# Fitting a nanobody to the helices and loops of TusB

How does a binder grip a surface that mixes oily side chains, charged groups and exposed backbone? Covering hydrocarbon is favorable, but any polar group buried along the way gives up its water and needs a new partner. This is the problem posed by our site on TusB, a sulfurtransferase complex subunit from Marinagarivorans algicola.

Target sequence: MTLHIVSQNNPFVLKNCLAVAGPNDALVFINDGVYALATHAALVKRPLTYALAHDITTRGLTLNHLIEPLSYSQFVALSCQYNPVQSWY

The binder is a 120-residue nanobody with three variable loops, CDR1 to CDR3.

Starting sequence: QVQLQESGGGLVQPGGSLRLSCTASESISSMLSMGWYRQISGKERELVARITSRSREPDYSDSVKGRFTITRDNTKNTVYLQMNSLKRGDTAVYYCNAALFRSDRFRNIWGQGTQVTVSS

Modelled complex:
């Protein structure tokens, strides 16, 4: 089970990530990647899809209520429980 | 280990009602989300209804909106799905899901599923 960390608002990055993400994998959007959640409605319905709270707040975004924001400590805990961890930047 | 126990599935005629229950074996106070997904035979698991820690207003799939109601009883660590006006297209295995942090660990828990069959 893989944790996918999406850190850019880049349609090719997101497309490649989604092409390999399995049904039991988790997605976390960080940095400018959090903008992708506003433009891809299907991501909201995918289970195990999260965003780093800091990156949402500092960008003044309104996160869809179905996406749970994570604290830094929660993000670290999640990343320690998945193997492998794949970064998409 | 947190476990989820579903109950309340069964056979019902079109237009009928069922109430599903999902009870967690431990407190769910750190819940990120709880809800119901279903798997129609030959299809991927899809969202039916979900509640999150951020919102008291549930999310429903369009196909069940107005017919199904999800509620939560925190004192019993239980989530309910009231299913009214059932249609043959609602026939599926219904899974309870919870995602939460407990004792510094992320947990994504699925129940074993309960069959709902809508048939005349």
């Amino acid at each position: 089970m893989t944790l996918h960390i999406v850190s850019q608002n880049n349609p090719f990055v997101l497309k490649n990530c989604l092409a390999v993400a399995g049904p039991n994998d988790a997605l976390v959007f960080i940095n400018d990647g959090v903008y992708a959640l506003a433009t891809h409605a299907a991501l909201v319905k995918r289970p195990l899809t999260y965003a780093l709270a800091h990156d949402i707040t500092t960008r003044g975004l309104t996160l869809n209520h179905l996406i749970e924001p994570l604290s830094y400590s929660q993000f670290v805990a999640l990343s320690c429980q998945y193997n492998p961890v794949q970064s998409w930047y | 280990q947190v476990q989820l126990q579903e109950s309340g599935g069964g056979l019902v005629q079109p237009g009928g009602s069922l109430r599903l229950s999902c009870t967690a074996s431990e407190s769910i106070s750190s819940m990120l989300s709880m809800g119901w997904y279903r798997q129609i035979s030959g299809k991927e698991r899809e969202l039916v209804a979900r509640i999150t820690s951020r919102s008291r207003e549930p999310d429903y799939s369009d196909s069940v909106k107005g017919r199904f109601t999800i509620t939560r009883d925190n004192t019993k660590n239980t989530v309910y799905l009231q299913m009214n006006s059932l249609k043959r297209g609602d026939t599926a295995v219904y899974y309870c899901n919870a995602a939460l942090f407990r004792s510094d660990r992320f947990r994504n828990i699925w129940g074993q599923g309960t069959q709902v069959t809508v048939s005349s």

Residues are numbered sequentially along each chain, not by an antibody scheme. All structures, and all verdicts on whether a change helps, harms or spares binding, come from computation rather than experiment. Each trial alters the parent, meaning the best design so far.

## CDR1, CDR3 and the target's helical face

Trial 1. With isoleucine in place of Leu32 and methionine in place of Phe101, predicted binding falls. In the parent, Leu32 of CDR1 lies against the target's Tyr50 and Glu68, while Phe101 of CDR3 covers the target's helical residues Gln74 and Ala77. The variant cannot be placed reliably on the target. Both new side chains are hydrophobic, so shape may matter, but we cannot say which change is responsible.

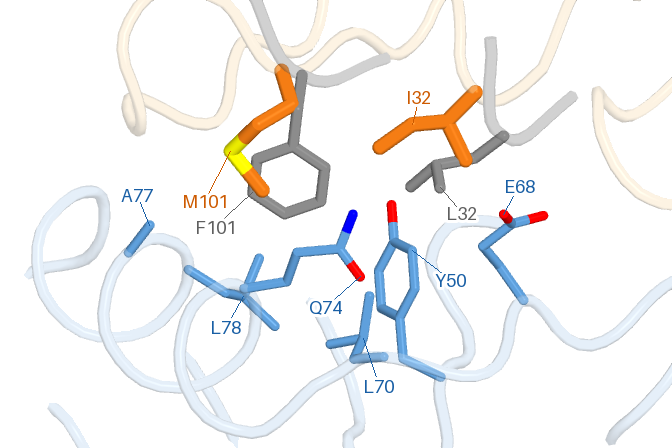
Ile32 and Met101 near the target's Tyr50, Glu68, Gln74 and Ala77, with old side chains gray, new ones orange and target residues blue. Throughout, dashed lines are the polar contacts of just the one model drawn; the text goes by what most predictions agree on, which may be fewer bonds.

Trial 2. If we introduce methionine in place of Leu32, arginine in place of Ser55 and leucine in place of Phe101, binding is predicted to weaken. The same two packing positions are disturbed, and Ser55 of CDR2, which only grazes the target's His65, becomes long and charged. Again no dependable binding arrangement emerges.

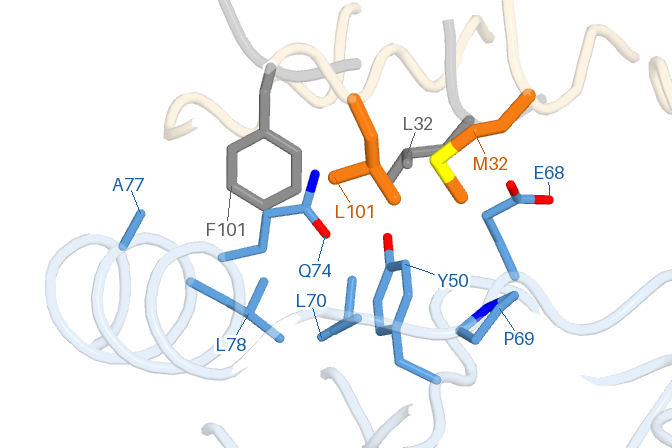
Met32 and Leu101 near the target's Tyr50, Glu68, Gln74 and Ala77.

Trial 3. Relative to the parent, isoleucine in place of Phe101 and serine in place of Asp104 make the predicted interaction weaker. Asp104, in CDR3, only brushes the target's Ala77 and Gln81, and the variant's position is once more uncertain. These trials share the loss of the ring at binder position 101. A flat face may suit the helix, although each removal comes with other changes.

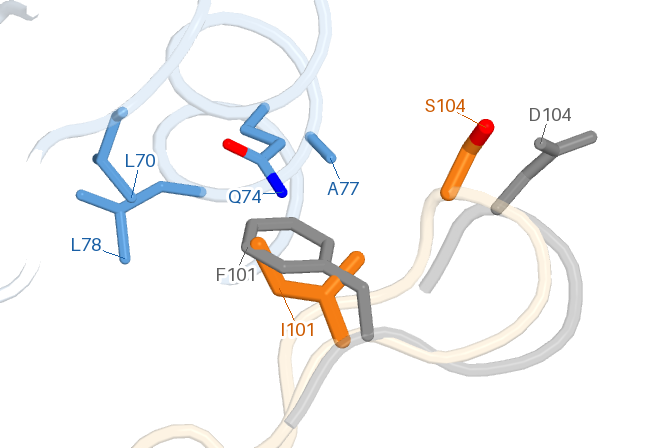
Ile101 and Ser104 with the target's Leu70, Gln74, Ala77 and Leu78.

Trial 4. With asparagine in place of Asp104, predicted binding rises sharply. Asn104 still brushes the target's Ala77 but no longer reaches its Gln81, so added contact is not the explanation. The amide keeps aspartate's size without its charge, and may cost less to shield from water here. This variant becomes the parent.

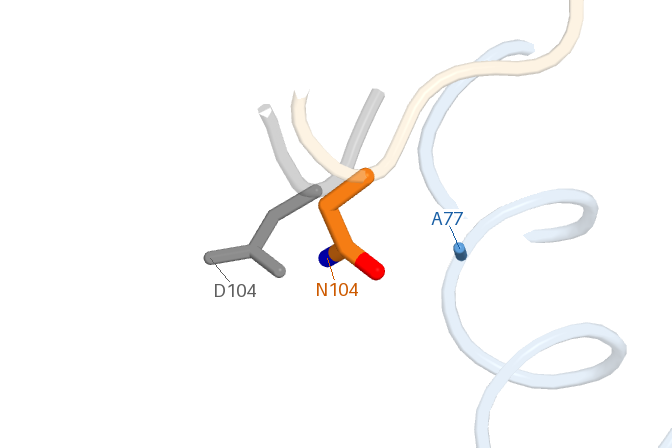
Asn104 replacing aspartate beside the target's Ala77.

## CDR2 and the target's loop

Trial 5. If valine goes in place of Pro58, binding is expected to weaken greatly. This CDR2 proline has only a glancing contact with the target's His65, yet the variant has no trustworthy placement. Proline restricts the backbone, so it may hold neighboring binder residues in position.

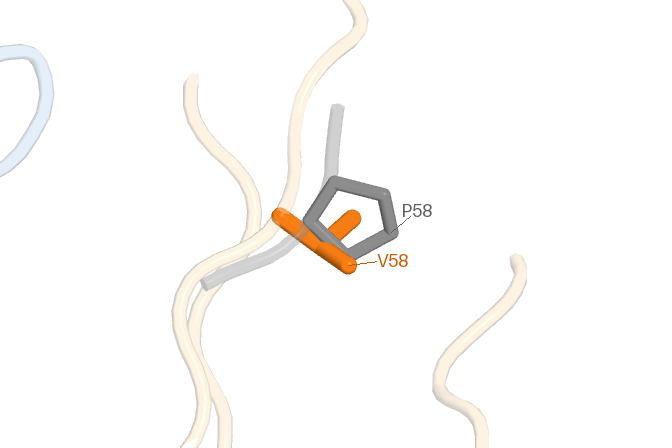
Valine replacing Pro58, with no target residue near enough to draw.

Trial 6. Relative to the parent, lysine in place of Arg50, methionine in place of Arg54 and aspartate in place of Asn104 make the modelled interaction much weaker. Lys50 keeps the hydrogen bond to the backbone of the target's Leu66 but stops packing against that residue. Arg54 bonds to the target's backbone at His65 and Ile67 and forms a salt bridge with its Glu68; methionine can do neither and retains only contact with the target's Pro69. The binder's Ser33 picks up a hydrogen bond to that glutamate. Since the helpful change at 104 is also undone, we cannot assign the loss to the arginines alone.

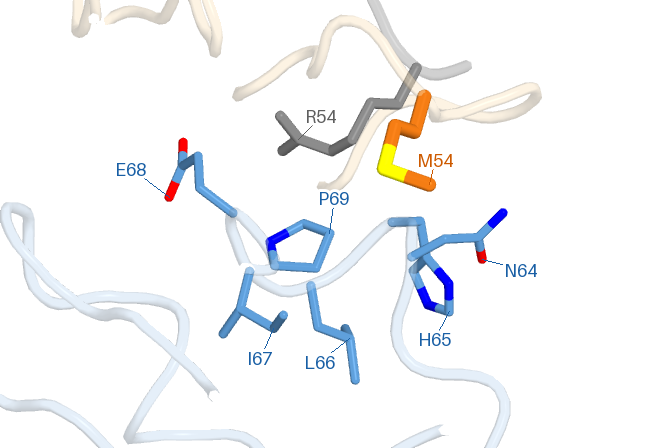
Methionine replacing Arg54 beside the target's loop from Asn64 to Pro69.

## CDR3 and the margins of the interface

Trial 7. With tryptophan in place of Leu100 and glutamate in place of Arg107, predicted binding rises. Neither CDR3 position makes lasting contact with the target before or after, so contacts do not explain the gain. An effect on loop shape or overall charge is possible. Both changes are carried forward.

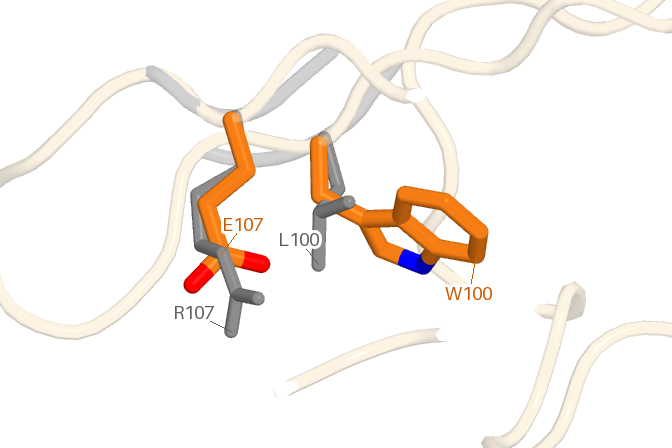
Trp100 and Glu107, with no target residue near enough to draw.

Trial 8. If the binder receives isoleucine in place of Met31 and tyrosine in place of Phe101, binding is predicted to weaken. Position 31 in CDR1 stays clear of the target. Tyr101 keeps the contact with the target's Gln74 but gives up Ala77. That may contribute, though the two changes are not separated.

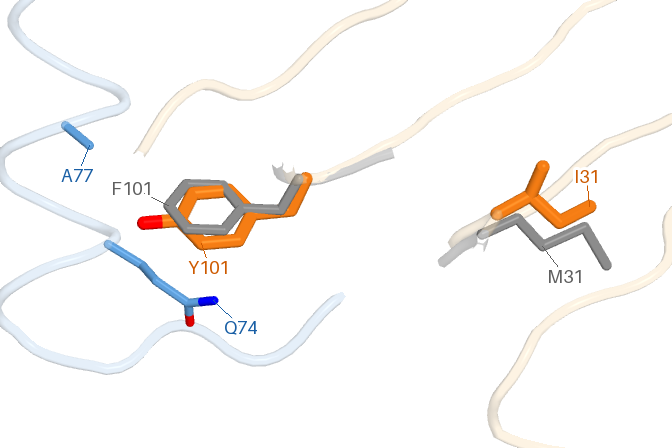
Ile31 and Tyr101, shown with the target's Gln74 and Ala77.

Trial 9. Relative to the parent, histidine in place of Asn104 makes the predicted interaction far weaker. Histidine skims the target's Ala77 and Gln81, as aspartate does, and the binder's Arg54 gains a bond to the backbone of the target's Asn64. Extra contact thus guarantees nothing. Position 104 seems to favor a compact, neutral amide over either a charge or a ring.

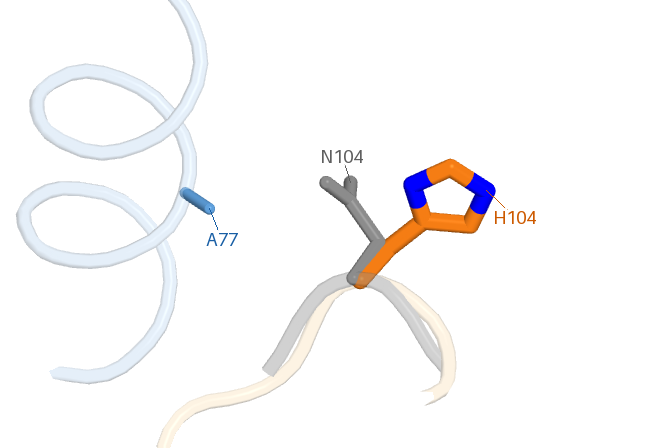
Histidine replacing Asn104 beside the target's Ala77.

Trial 10. With alanine in place of Asn108, computed binding falls steeply. Both side chains at this CDR3 position rest against the target's Leu48, and the binder's Trp110 even gains a hydrogen bond to the target's Asn24. The contacts leave the loss unexplained; perhaps the amide supports the binder's own loop.

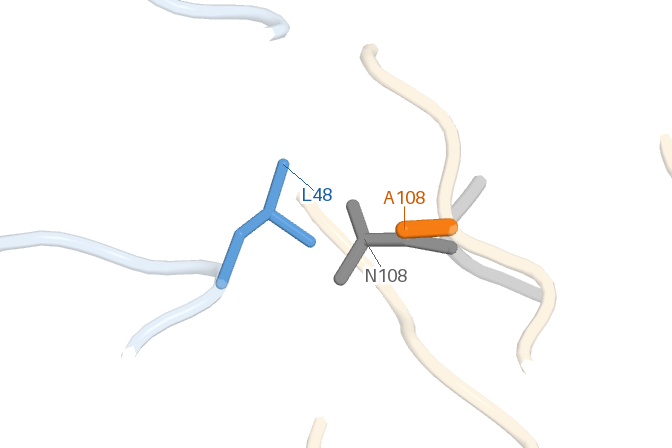
Alanine replacing Asn108 beside the target's Leu48.

## CDR2 and CDR3 around the target's His65 to Ile67

Trial 11. If we put isoleucine in place of Thr52 and tyrosine in place of Phe101, binding is expected to weaken. Isoleucine removes a hydroxyl from CDR2 and adds hydrocarbon, and the contact at this position moves from the target's His65 to its Leu66. Tyr101 again touches the target's Gln74 without Ala77.

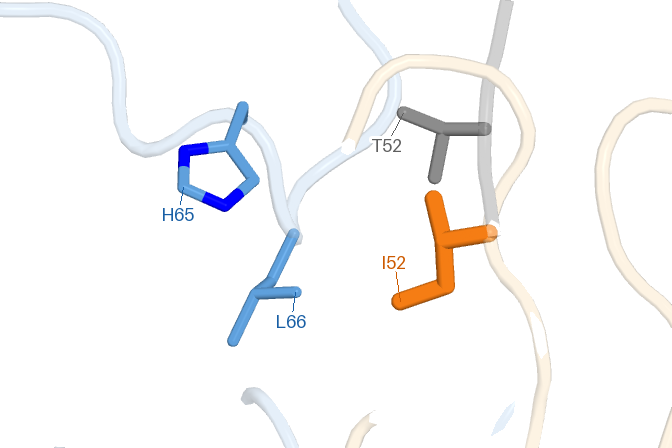
Isoleucine replacing Thr52 near the target's His65 and Leu66.

Trial 12. Relative to the parent, isoleucine in place of Thr52, leucine in place of Ala99 and tyrosine in place of Phe101 make the predicted interaction much stronger. Only Leu99 distinguishes this variant from the previous one, so it makes the difference in this background. Ala99, in CDR3, has no stable target contact, whereas leucine just reaches the target's Tyr50 and Ile67. Tyr101 still lies on the target's Gln74.

The larger effect appears in the surroundings. The binder's Ile52 now meets the target's His65 and Ile67, and the binder's Ser33 also contacts that isoleucine. The binder's Arg50 stops packing on the target's Leu66, lies against its Lys45 and bonds to its Val44 backbone, while the binder's Arg54 and Ser55 release the target's His65. Leucine plausibly completes a hydrophobic seat for the target's Ile67. All three changes enter the parent.

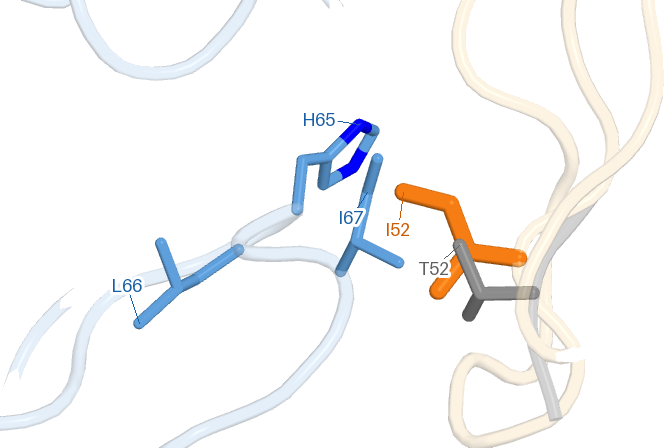
Isoleucine replacing Thr52 near the target's His65, Leu66 and Ile67.

## CDR3 and its neighbors across the site

Trial 13. With alanine in place of Pro58, phenylalanine in place of Tyr101 and lysine in place of Arg105, predicted binding drops markedly. Phe101 regains the target's Ala77, but Ala58 loses the light touch on its His65, and Lys105 only grazes its Gln81, where arginine packs. The binder's Ser33 and Arg50 also lose packing on the target's Ile67 and Lys45, respectively. The result fits a structural role for the proline without isolating it.

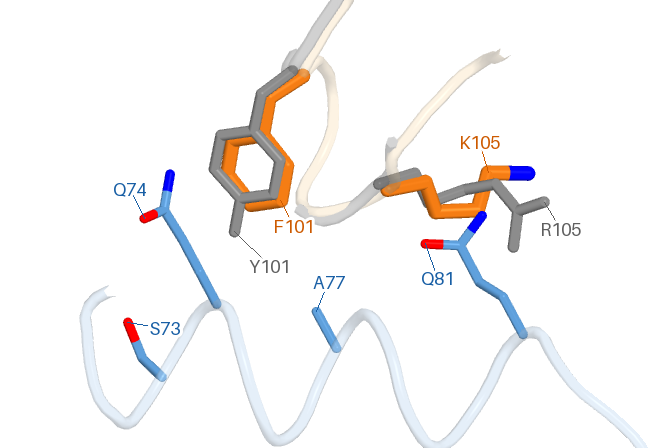
Phe101 and Lys105 with the target's Ser73, Gln74, Ala77 and Gln81.

Trial 14. If tyrosine is introduced in place of Phe106, binding is predicted to weaken severely. This CDR3 ring sits among the target's Tyr50, Leu70, Gln74 and Leu78, with its backbone hydrogen-bonded to the target's Gln81. One added hydroxyl leaves the complex without a reliable geometry. The largely hydrophobic pocket probably lacks either the room or a polar partner for it.

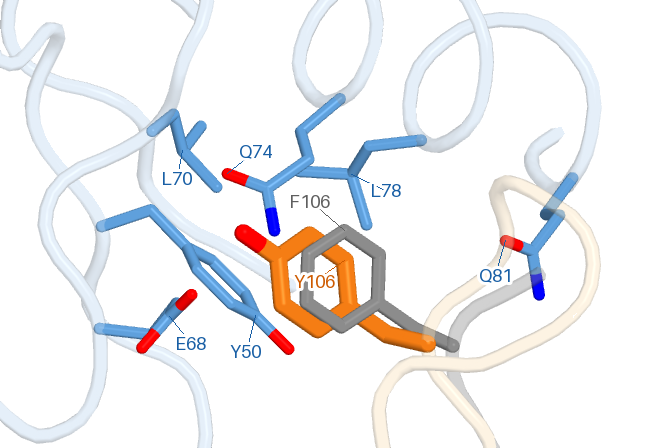
Tyrosine replacing Phe106, overlaid on the parent's pose among the target's Tyr50, Leu70, Gln74 and Leu78.

Trial 15. Relative to the parent, proline in place of Asn97 makes the modelled interaction far weaker. The slight contact with the target's Pro47 disappears. The binder's Ser33 and Arg50 again lose their packing on the target's Ile67 and Lys45, although new hydrogen bonds form elsewhere. Proline has no backbone NH and may distort the base of CDR3.

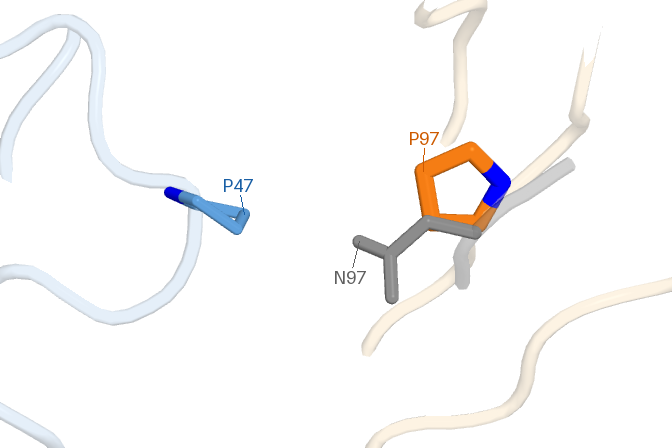
Proline replacing Asn97 near the target's Pro47.

Trial 16. With methionine in place of Leu32, threonine in place of Ser33 and phenylalanine in place of Arg105, predicted binding falls. The three positions keep their respective target partners, Glu68, Ile67 and Gln81. The binder's Leu99 packs more firmly on the target's Tyr50, while its Arg50 loses a bond to the backbone of the target's Arg46. These small shifts offer no clear cause.

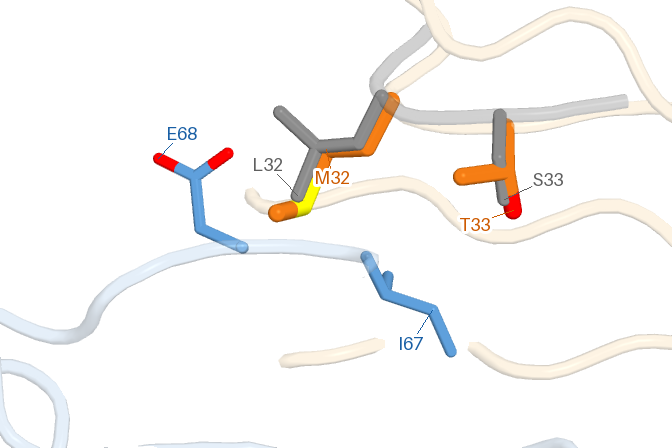
Met32 and Thr33 beside the target's Ile67 and Glu68.

Trial 17. If the binder carries isoleucine in place of Phe106 and methionine in place of Asn108, binding is expected to weaken greatly. The ring leaves its pocket, the amide beside the target's Leu48 goes too, and no convincing complex remains. Isoleucine may fill the pocket poorly, but both positions have already proved sensitive on their own.

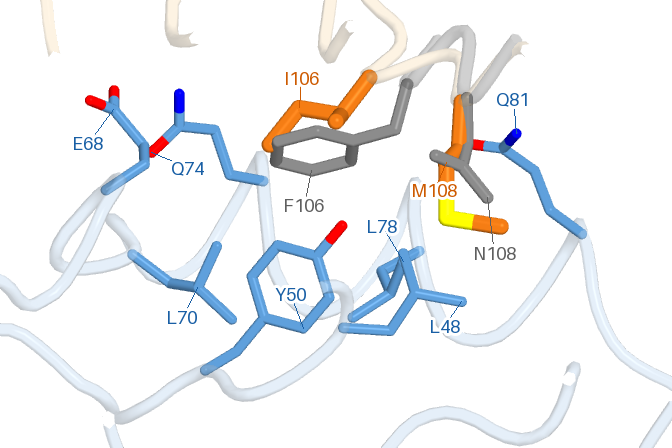
Ile106 and Met108 overlaid on the parent's pose, near the target's Leu48, Tyr50, Leu70 and Leu78.

## What the target asks of a binder

The best design comes from trial 12 and is predicted to bind far better than the start, with a confidently modelled interface. It carries Ile52, Leu99, Trp100, Tyr101, Asn104 and Glu107.

Final sequence: QVQLQESGGGLVQPGGSLRLSCTASESISSMLSMGWYRQISGKERELVARIISRSREPDYSDSVKGRFTITRDNTKNTVYLQMNSLKRGDTAVYYCNALWYRSNRFENIWGQGTQVTVSS

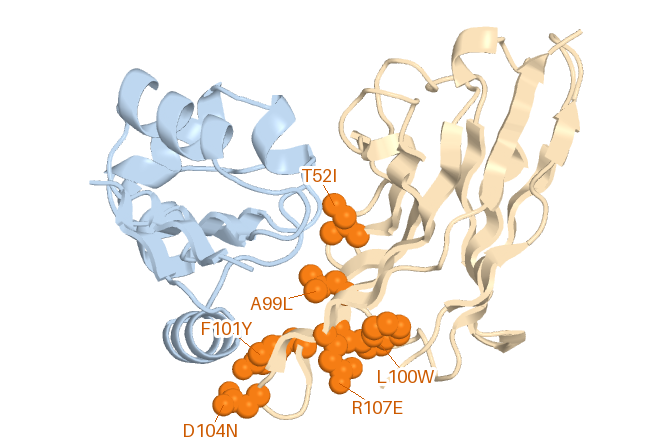
The final complex, with the target pale blue, the binder pale orange and side chains that differ from the start as orange spheres.

On the helical side, the predictions favor phenylalanine at binder position 106, in the pocket lined by the target's Tyr50, Leu70 and Leu78. They favor asparagine at 104 and 108 and, less conclusively, an aromatic ring at 101 over the target's Gln74 and arginine at 105 against its Gln81.

On the loop side, they favor leucine at binder position 99 together with Ile52, gathering around the target's Ile67. The best design meets exposed target backbone with Arg50 and Arg54, and pairs its Asp59 with the target's Lys45. Its Trp100 and Glu107 help as a pair, without steady target contact.

The predictions argue against a hydroxyl on the binder's ring at 106, aspartate or histidine at 104, alanine at 108, proline at 97 and removal of Pro58. Even residues that scarcely meet the target can decide how well the rest is predicted to fit.